The target is a bacterial protein of the sterol carrier family, and the sequence shown may be a single domain of it. Its binding site is an acidic patch formed mostly by loops.

Target sequence: MNEVIKTAIHALEEKLPNGFDGSVKFEIENEGSVIVNETGCSESSDEADCTLTADKETFQDIMSGDLNSTAAFMQGKLKVDGDMGMAMRLASILA

Starting design, an 80-residue helical minibinder: NNMSPKEKAKLEKKLVKLIETLLKAYEEKGDSIEKLEMIFDRKAKRIYDKSPPGEKEEVKEILDEFKEVLIKKLEELKNQ

Co-folded model of the target and the binder:
């Protein structure tokens, strides 16, 4: 598991200590994928109800609070595929 | 007062997906059966609480049936 993925998992687990009511895949360009679901967060390429795609810098800025996830989506830095309502609920938790 | 066939199918599909997620967590992450049952119960409670009053009894029956399915499948995996 590369360090970007490991760091992403630790950051997501900190914000989602009891998992997430749904399934969201984070596709981190050129690094890999992580999924959050009811059981927590793990490295996975499985399908999810919502997929978020961005480069590692964009995800790092979102997780640090330096970039609003809605703003990232509006700027084309974050691609959302699937259940948008689920994406919005997750964004609220990560903010 | 009963759920429509469409509402029932939607709930059952959600529960199948949840069971699949929990079985993968057992096999791939080594999560304990106790933890996985607690996760099911927590989601089941949210579904029940949000259900319309006239549908709650049928929703509970479906939730209970799927909990039994989860328990059976986890025990089958444990005994392999």
């Amino acid at each position: 598991m590369n360090e970007v993925i490991k760091t992403a998992i630790h950051a997501l687990e900190e914000k989602l200590p009891n998992g997430f009511d749904g399934s969201v895949k984070f596709e981190i360009e050129n690094e890999g994928s992580v999924i959050v679901n009811e059981t927590g967060c793990s490295e996975s390429s499985d399908e999810a109800d919502c997929t978020l795609t961005a480069d590692k810098e964009t995800f790092q800025d979102i997780m640090s609070g330096d970039l609003n996830s809605t703003a990232a989506f509006m700027q084309g830095k974050l691609k959302v595929d699937g259940d948008m309502g689920m994406a919005m609920r997750l964004a609220s938790i990560l903010a | 007062n009963n759920m429509s066939p469409k509402e029932k199918a939607k709930l059952e599909k959600k529960l199948v997906k949840l069971i699949e997620t929990l079985l993968k967590a057992y096999e791939e992450k080594g999560d304990s059966i106790e933890k996985l049952e607690m996760i099911f119960d927590r989601k089941a409670k949210r579904i029940y609480d949000k259900s319309p009053p006239g549908e709650k009894e049928e929703v509970k029956e479906i939730l209970d049936e799927f909990k039994e399915v989860l328990i059976k499948k986890l025990e089958e995996l444990k005994n392999q």

The site comprises target loop residues D21, G22, N37, E38, T39, G40, D46 and D49, along with strand residues S23 and C41. All structures and outcomes here come from computation, with predicted interface quality standing in for measured affinity. Each round makes several replacements in the template, the best design so far, and is judged against it.

## Round 1

D31S, R42L, K43R and R46Y are predicted to weaken binding greatly, and are not kept. In the template, helix 2 of the binder uses K43 to form salt bridges with target D21 and E38, and R46 to pair with D21. Tyrosine cannot supply that charge, and leucine cannot make R42's hydrogen bond to the target N18 backbone. The variant has no reliable pose, so its own contacts are unknown.

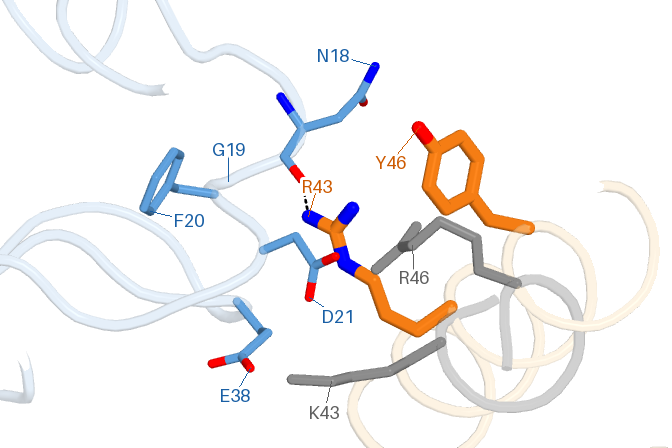
K43R and R46Y near target N18, D21 and E38, with old side chains gray, new ones orange and target residues blue. Dashes in these pictures mark polar contacts in a single prediction; the description keeps to bonds found in a majority of the models.

## Round 2

With L18R, D31L, K35Y and R46Y, computed binding goes down sharply and the template stays. Binder L18, on helix 1, rests against target E38. Arginine might seem a good partner for a glutamate, but it is longer and may not fit there. The R46 salt bridge is also given up, and no convincing complex emerges to separate these effects.

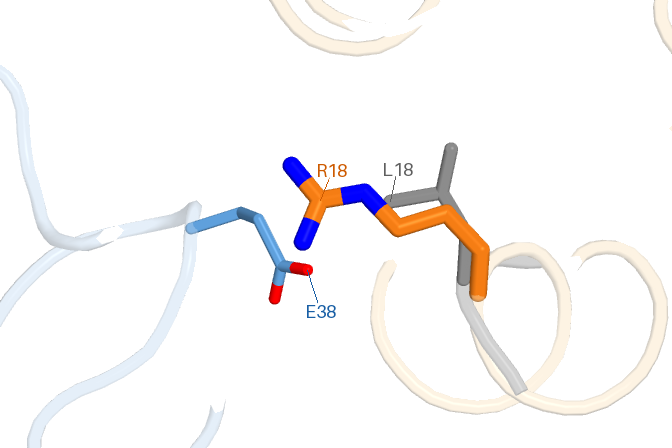
L18R beside target E38, with the variant overlaid on the template's pose.

## Round 3

The combination K24R, K29D, D31I and L36F is far inferior by the score and is dropped. On helix 1, binder K24 pairs with target D46, while K29 hydrogen-bonds to T39, including its backbone. Aspartate cannot donate such a bond and brings negative charge toward an acidic surface. That is a plausible cause, although the variant's placement is too uncertain to check.

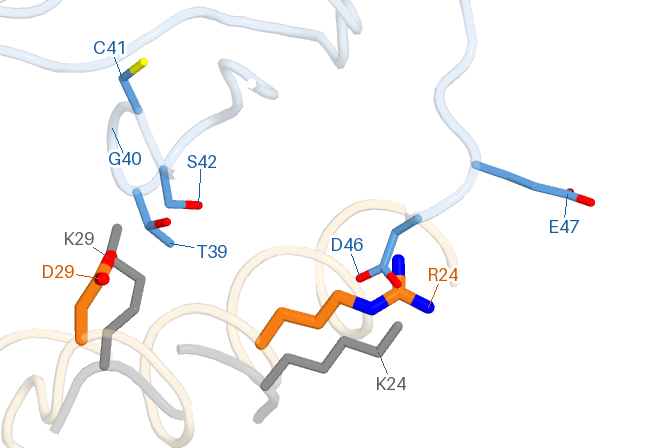
K29D and K24R near target T39 and D46, superimposed on the template's pose.

## Round 4

For K17L, K29M, I39M and R46K, the predicted effect is strongly negative, leaving the template unchanged. Binder K17, on helix 1, forms a salt bridge with target D49. Leucine there and methionine at 29 remove charged hydrogen-bond donors, which this site probably needs. The model finds no dependable binding position.

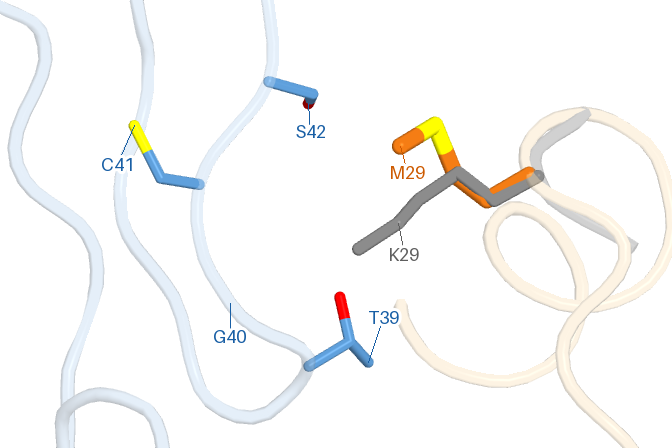
K29M near target T39 and G40, with the variant placed in the template's pose.

## Round 5

K29A, I39M, K43M and R46H are predicted to be very damaging and are discarded. Binder I39, on helix 2, sits against target E38 and T39, and methionine makes that side chain more flexible. The likelier problem is the removal of positive charge at 29, 43 and 46, since histidine is mostly neutral. Again the pose is unresolved.

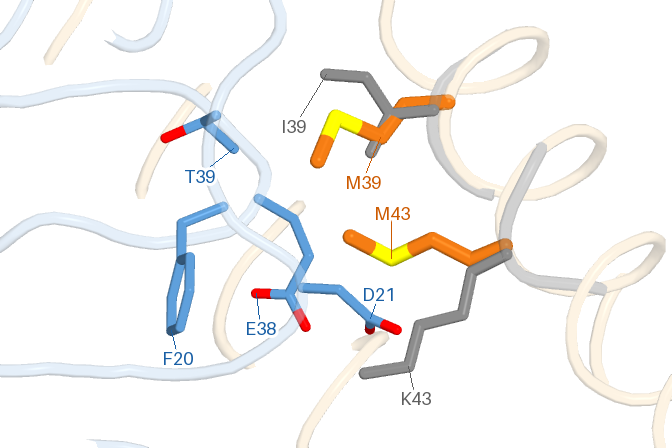
K43M and I39M near target D21, E38 and T39, overlaid on the template's pose.

## Round 6

Computed binding falls steeply with K35R, L36K, K43Q and R46M, so none is retained. Binder K35 and L36 only graze target T39, whereas K43 and R46 engage the carboxylates around D21. The variant cannot be placed with confidence, which suggests that charge added at the margin does not make up for charge removed opposite an acid.

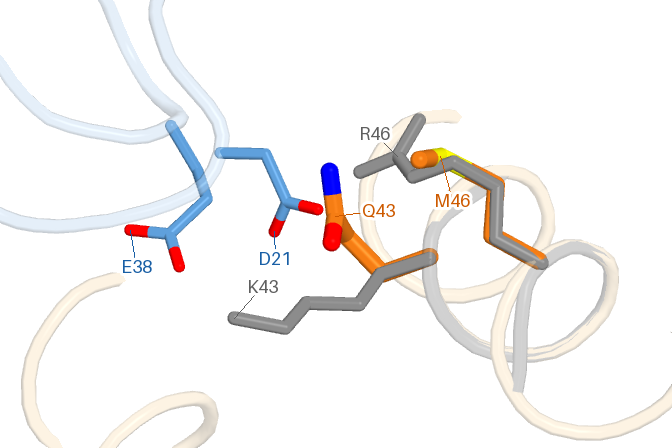
K43Q and R46M beside target D21 and E38, shown in the template's pose.

## Round 7

E20K, D31M and E68A are predicted to strengthen binding, and this variant becomes the template. In the binder loop after helix 1, D31 only brushes target T39, while M31 packs against it, as suits a nonpolar side chain beside threonine's methyl group. Positions 20 and 68 make no persistent contact before or after.

Elsewhere, binder K17 gains a hydrogen bond to target S23, and binder E28 no longer lies close to the like-charged target D46. Binder K29 keeps only its backbone bond to T39. All three replacements also remove negative charge, so the gain could reflect packing, electrostatics or both.

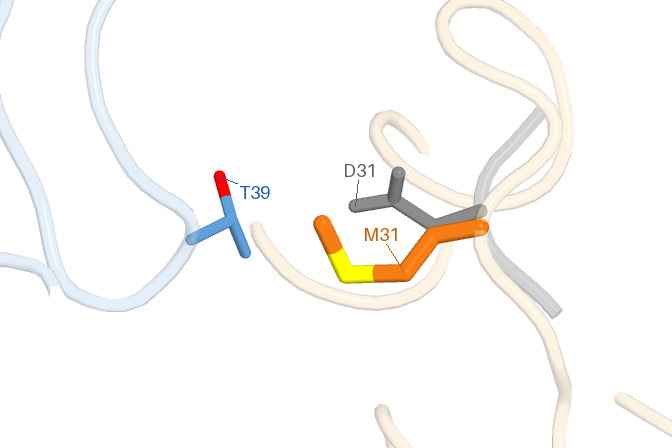
D31M next to target T39.

## Round 8

The predicted effect of K17R, L22W, K24R and R46F is heavily negative, and the round 7 template stands. Arginine preserves the charge facing target D49 and D46 but changes its reach and shape. Tryptophan adds bulk where binder L22 just skims target T39, and phenylalanine cannot form a salt bridge with D21. Without a trustworthy pose, the cause remains open.

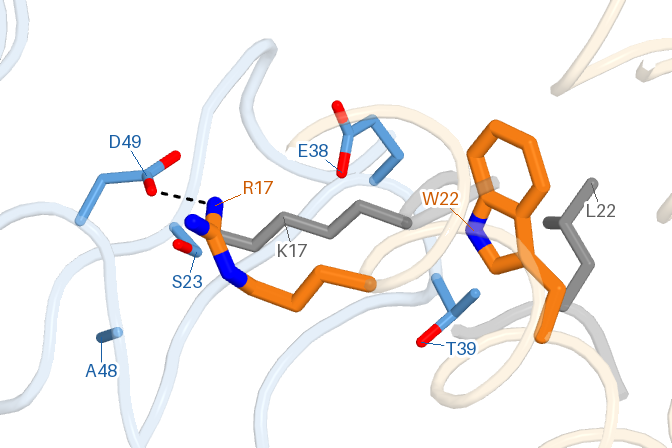
K17R and L22W near target S23, T39 and D49.

## Round 9

L18I, K29Y, I39M and R46K are predicted to weaken binding considerably and are set aside. Three are conservative, but they reshape side chains lying against target E38, T39 and D21. Tyrosine puts a rigid ring in place of the lysine that reaches the T39 backbone. No credible complex results, perhaps because shape matters as well as chemical class.

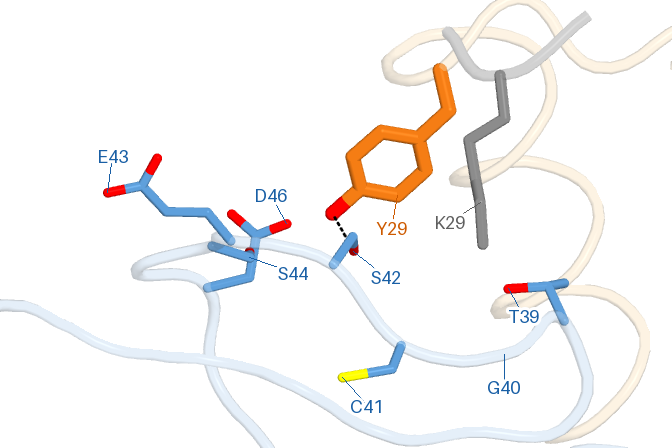
K29Y beside target T39, G40, C41 and S42.

## Round 10

By the score, K17E, L18Q, R42N and R46K give a much inferior design, which is not adopted. Binder E17 loses the lysine's contacts with target S23 and D49, as expected when an acid faces an acid. Q18 trades packing on target E38 for a hydrogen bond, and N42 loses a marginal contact with target N18. K46 still forms a salt bridge with D21 but lacks arginine's packing. The charge reversal is a likely contributor.

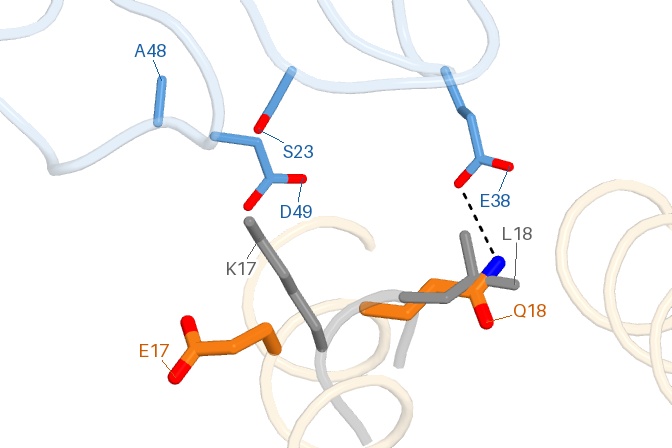
K17E and L18Q near target S23, E38 and D49.

## Round 11

K17S, M31S and K43R send computed binding far down, and the template is unchanged. Serine is probably too short either to reach target D49 from position 17 or to cover T39 from 31. Binder K43 lies against target E38 as well as pairing with it, a fit that arginine may not reproduce. The variant's pose is too doubtful to tell.

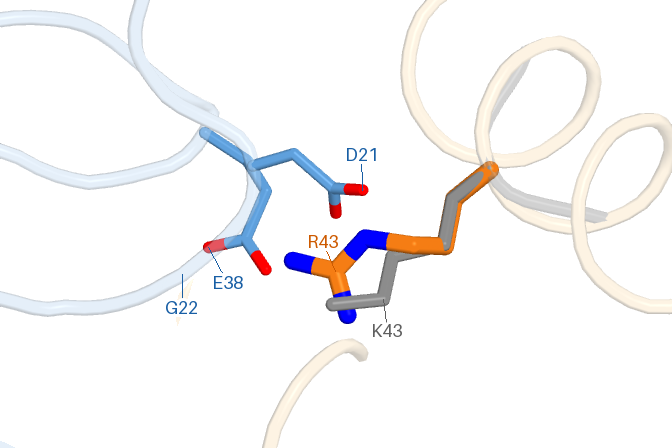
K43R near target D21 and E38, with the variant superimposed on the template's pose.

## Round 12

Together, K24F, A25L, R42N and K43R are predicted to be highly damaging and go no further. Phenylalanine gives up the salt bridge to target D46. Binder A25, on helix 1, sits directly against target T39, where leucine may be too large. Like the other K43R variants, this one has no settled pose, though that replacement is never tested alone.

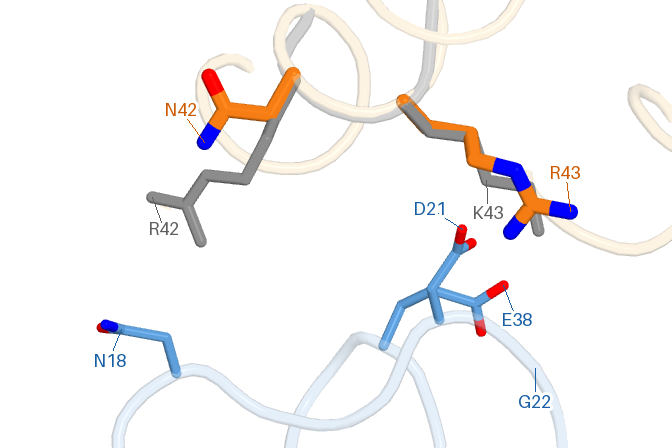
K43R and R42N near target N18, D21 and E38, overlaid on the template's pose.

## Round 13

K24Y, K29Q, K43H and R46E have a large negative predicted effect and are left behind. Binder Y24 hydrogen-bonds to target D46, and H43 packs on target E38 and bonds to its backbone, but neither retains a salt bridge. Q29 leaves T39 and only grazes target S42, while E46 loses D21.

Binder K14 picks up a salt bridge to D21, yet the K17 bond to S23, A25 packing on T39 and I39 packing on E38 all disappear. Neutral hydrogen bonds appear to be poor substitutes for the original charge pairs.

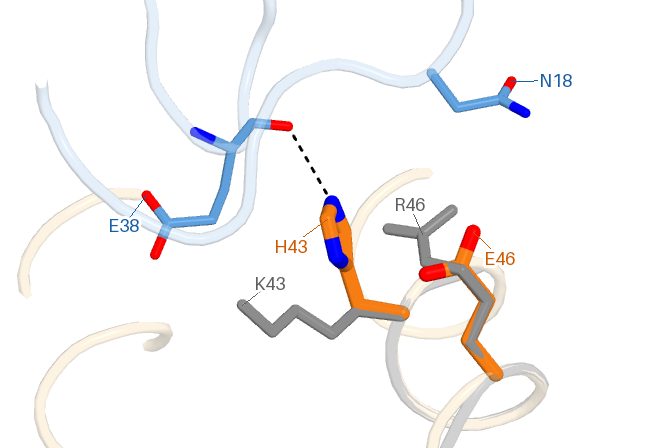
K43H and R46E near target N18 and E38, with the old binder laid onto the new pose.

## Round 14

N1S, L23A, M38E and L70A are predicted to be advantageous and are carried into a new template. They lie at the binder's N terminus and on helices 1, 2 and 3, respectively. None makes lasting contact with the target before or after, so the contacts do not explain the gain.

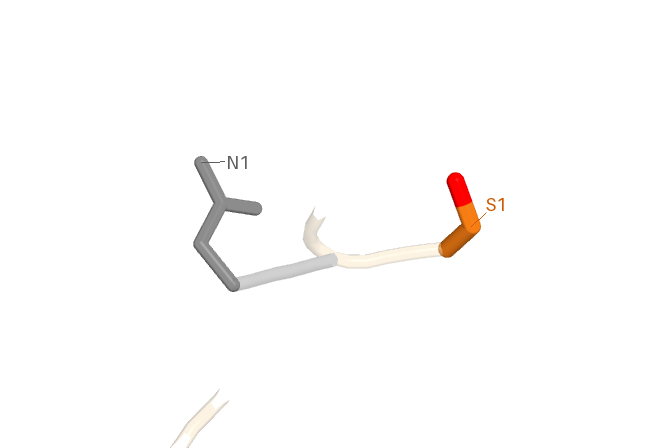
N1S, with the old binder laid onto the new pose and no target residue close enough to draw.

## Round 15

With K17Y, L18F, M31L and K43A, computed binding drops a long way, so the round 14 template remains. Binder Y17 hydrogen-bonds to the target E47 backbone in place of S23 and D49. F18 still packs on target E38, but L31 only skims T39, and A43 loses both D21 and E38. Preserving nonpolar contact at 18 apparently cannot offset these losses.

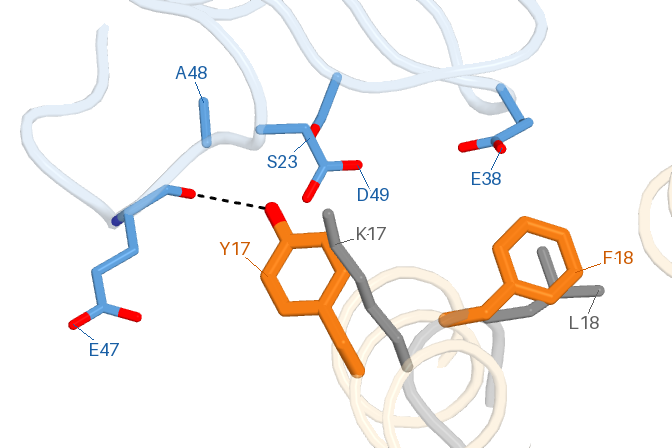
K17Y and L18F near target S23, E38, E47 and D49.

## Round 16

L22N, R42Q and R46K are predicted to weaken binding substantially and are not taken forward. Binder N22 grazes target T39 much as leucine does, although a polar residue could disturb the binder's own packing. Q42 loses the hydrogen bond to the target N18 backbone. K46 scarcely reaches D21, suggesting that lysine holds this carboxylate less dependably than arginine's longer, flat-tipped side chain.

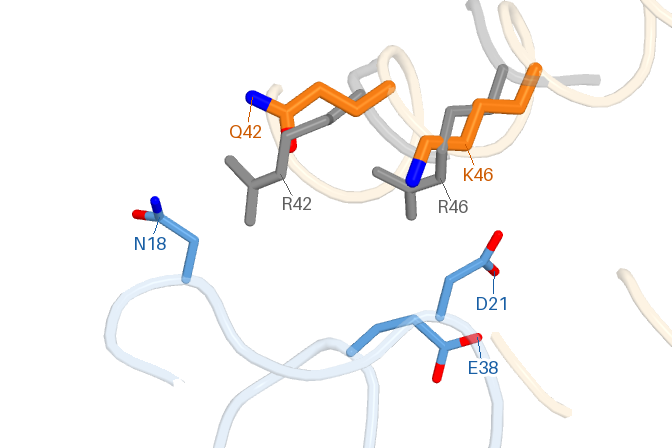
R46K and R42Q near target N18, D21 and E38.

## Round 17

For K6E, E37L, R42N and E75Q, the predicted effect is positive, and all four are kept. Binder N42 gives up the hydrogen bond to the target N18 backbone, so that bond appears dispensable and is unlikely to account alone for the round 16 loss. Positions 6, 37 and 75 have no regular target contact in either design, leaving the improvement unexplained by contacts.

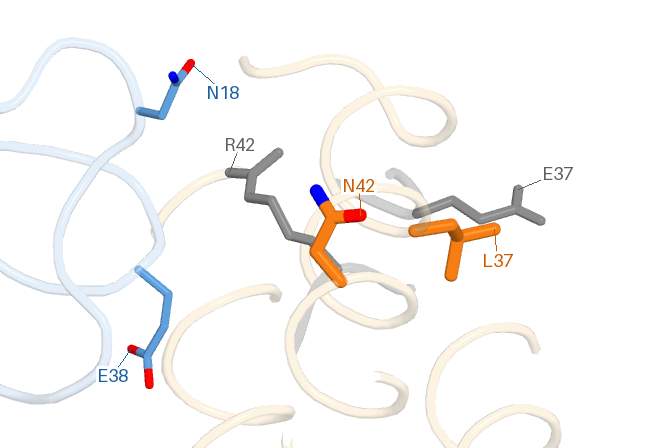
R42N and E37L, with target N18 and E38.

## What the predictions favor

The best design is the round 17 variant, which combines the replacements from rounds 7, 14 and 17. It is far superior to the start by the score, and its interface is modelled with confidence.

Final sequence: SNMSPEEKAKLEKKLVKLIKTLAKAYEEKGMSIEKLLEIFDNKAKRIYDKSPPGEKEEVKEILDEFKAVAIKKLQELKNQ

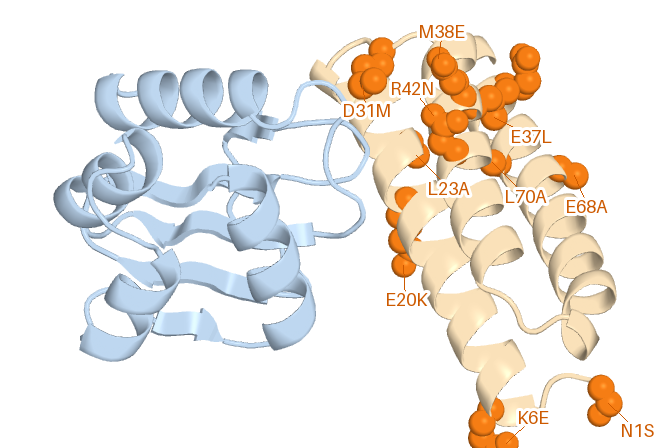
The final complex, with the target pale blue, the binder pale orange and side chains that differ from the start as orange spheres.

The predictions favor positive side chains placed opposite the target's acids: binder K17 at D49 and S23, K24 at D46, K43 at D21 and E38, and R46 at D21. Binder K29 adds a hydrogen bond to the T39 backbone. Close packing completes the interface, with binder L18 on target E38, T21 on N37, the small A25 and flexible M31 on T39, and I39 across E38 and T39. Position 42 does not appear to need arginine.

They argue against neutralizing or reversing those charges, adding bulk near target T39, and assuming that lysine and arginine are interchangeable. Every variant that alters binder K17, K24, K29, K43 or R46 is predicted to bind much less well, although each carries other replacements too, so the cost of any single change is uncertain.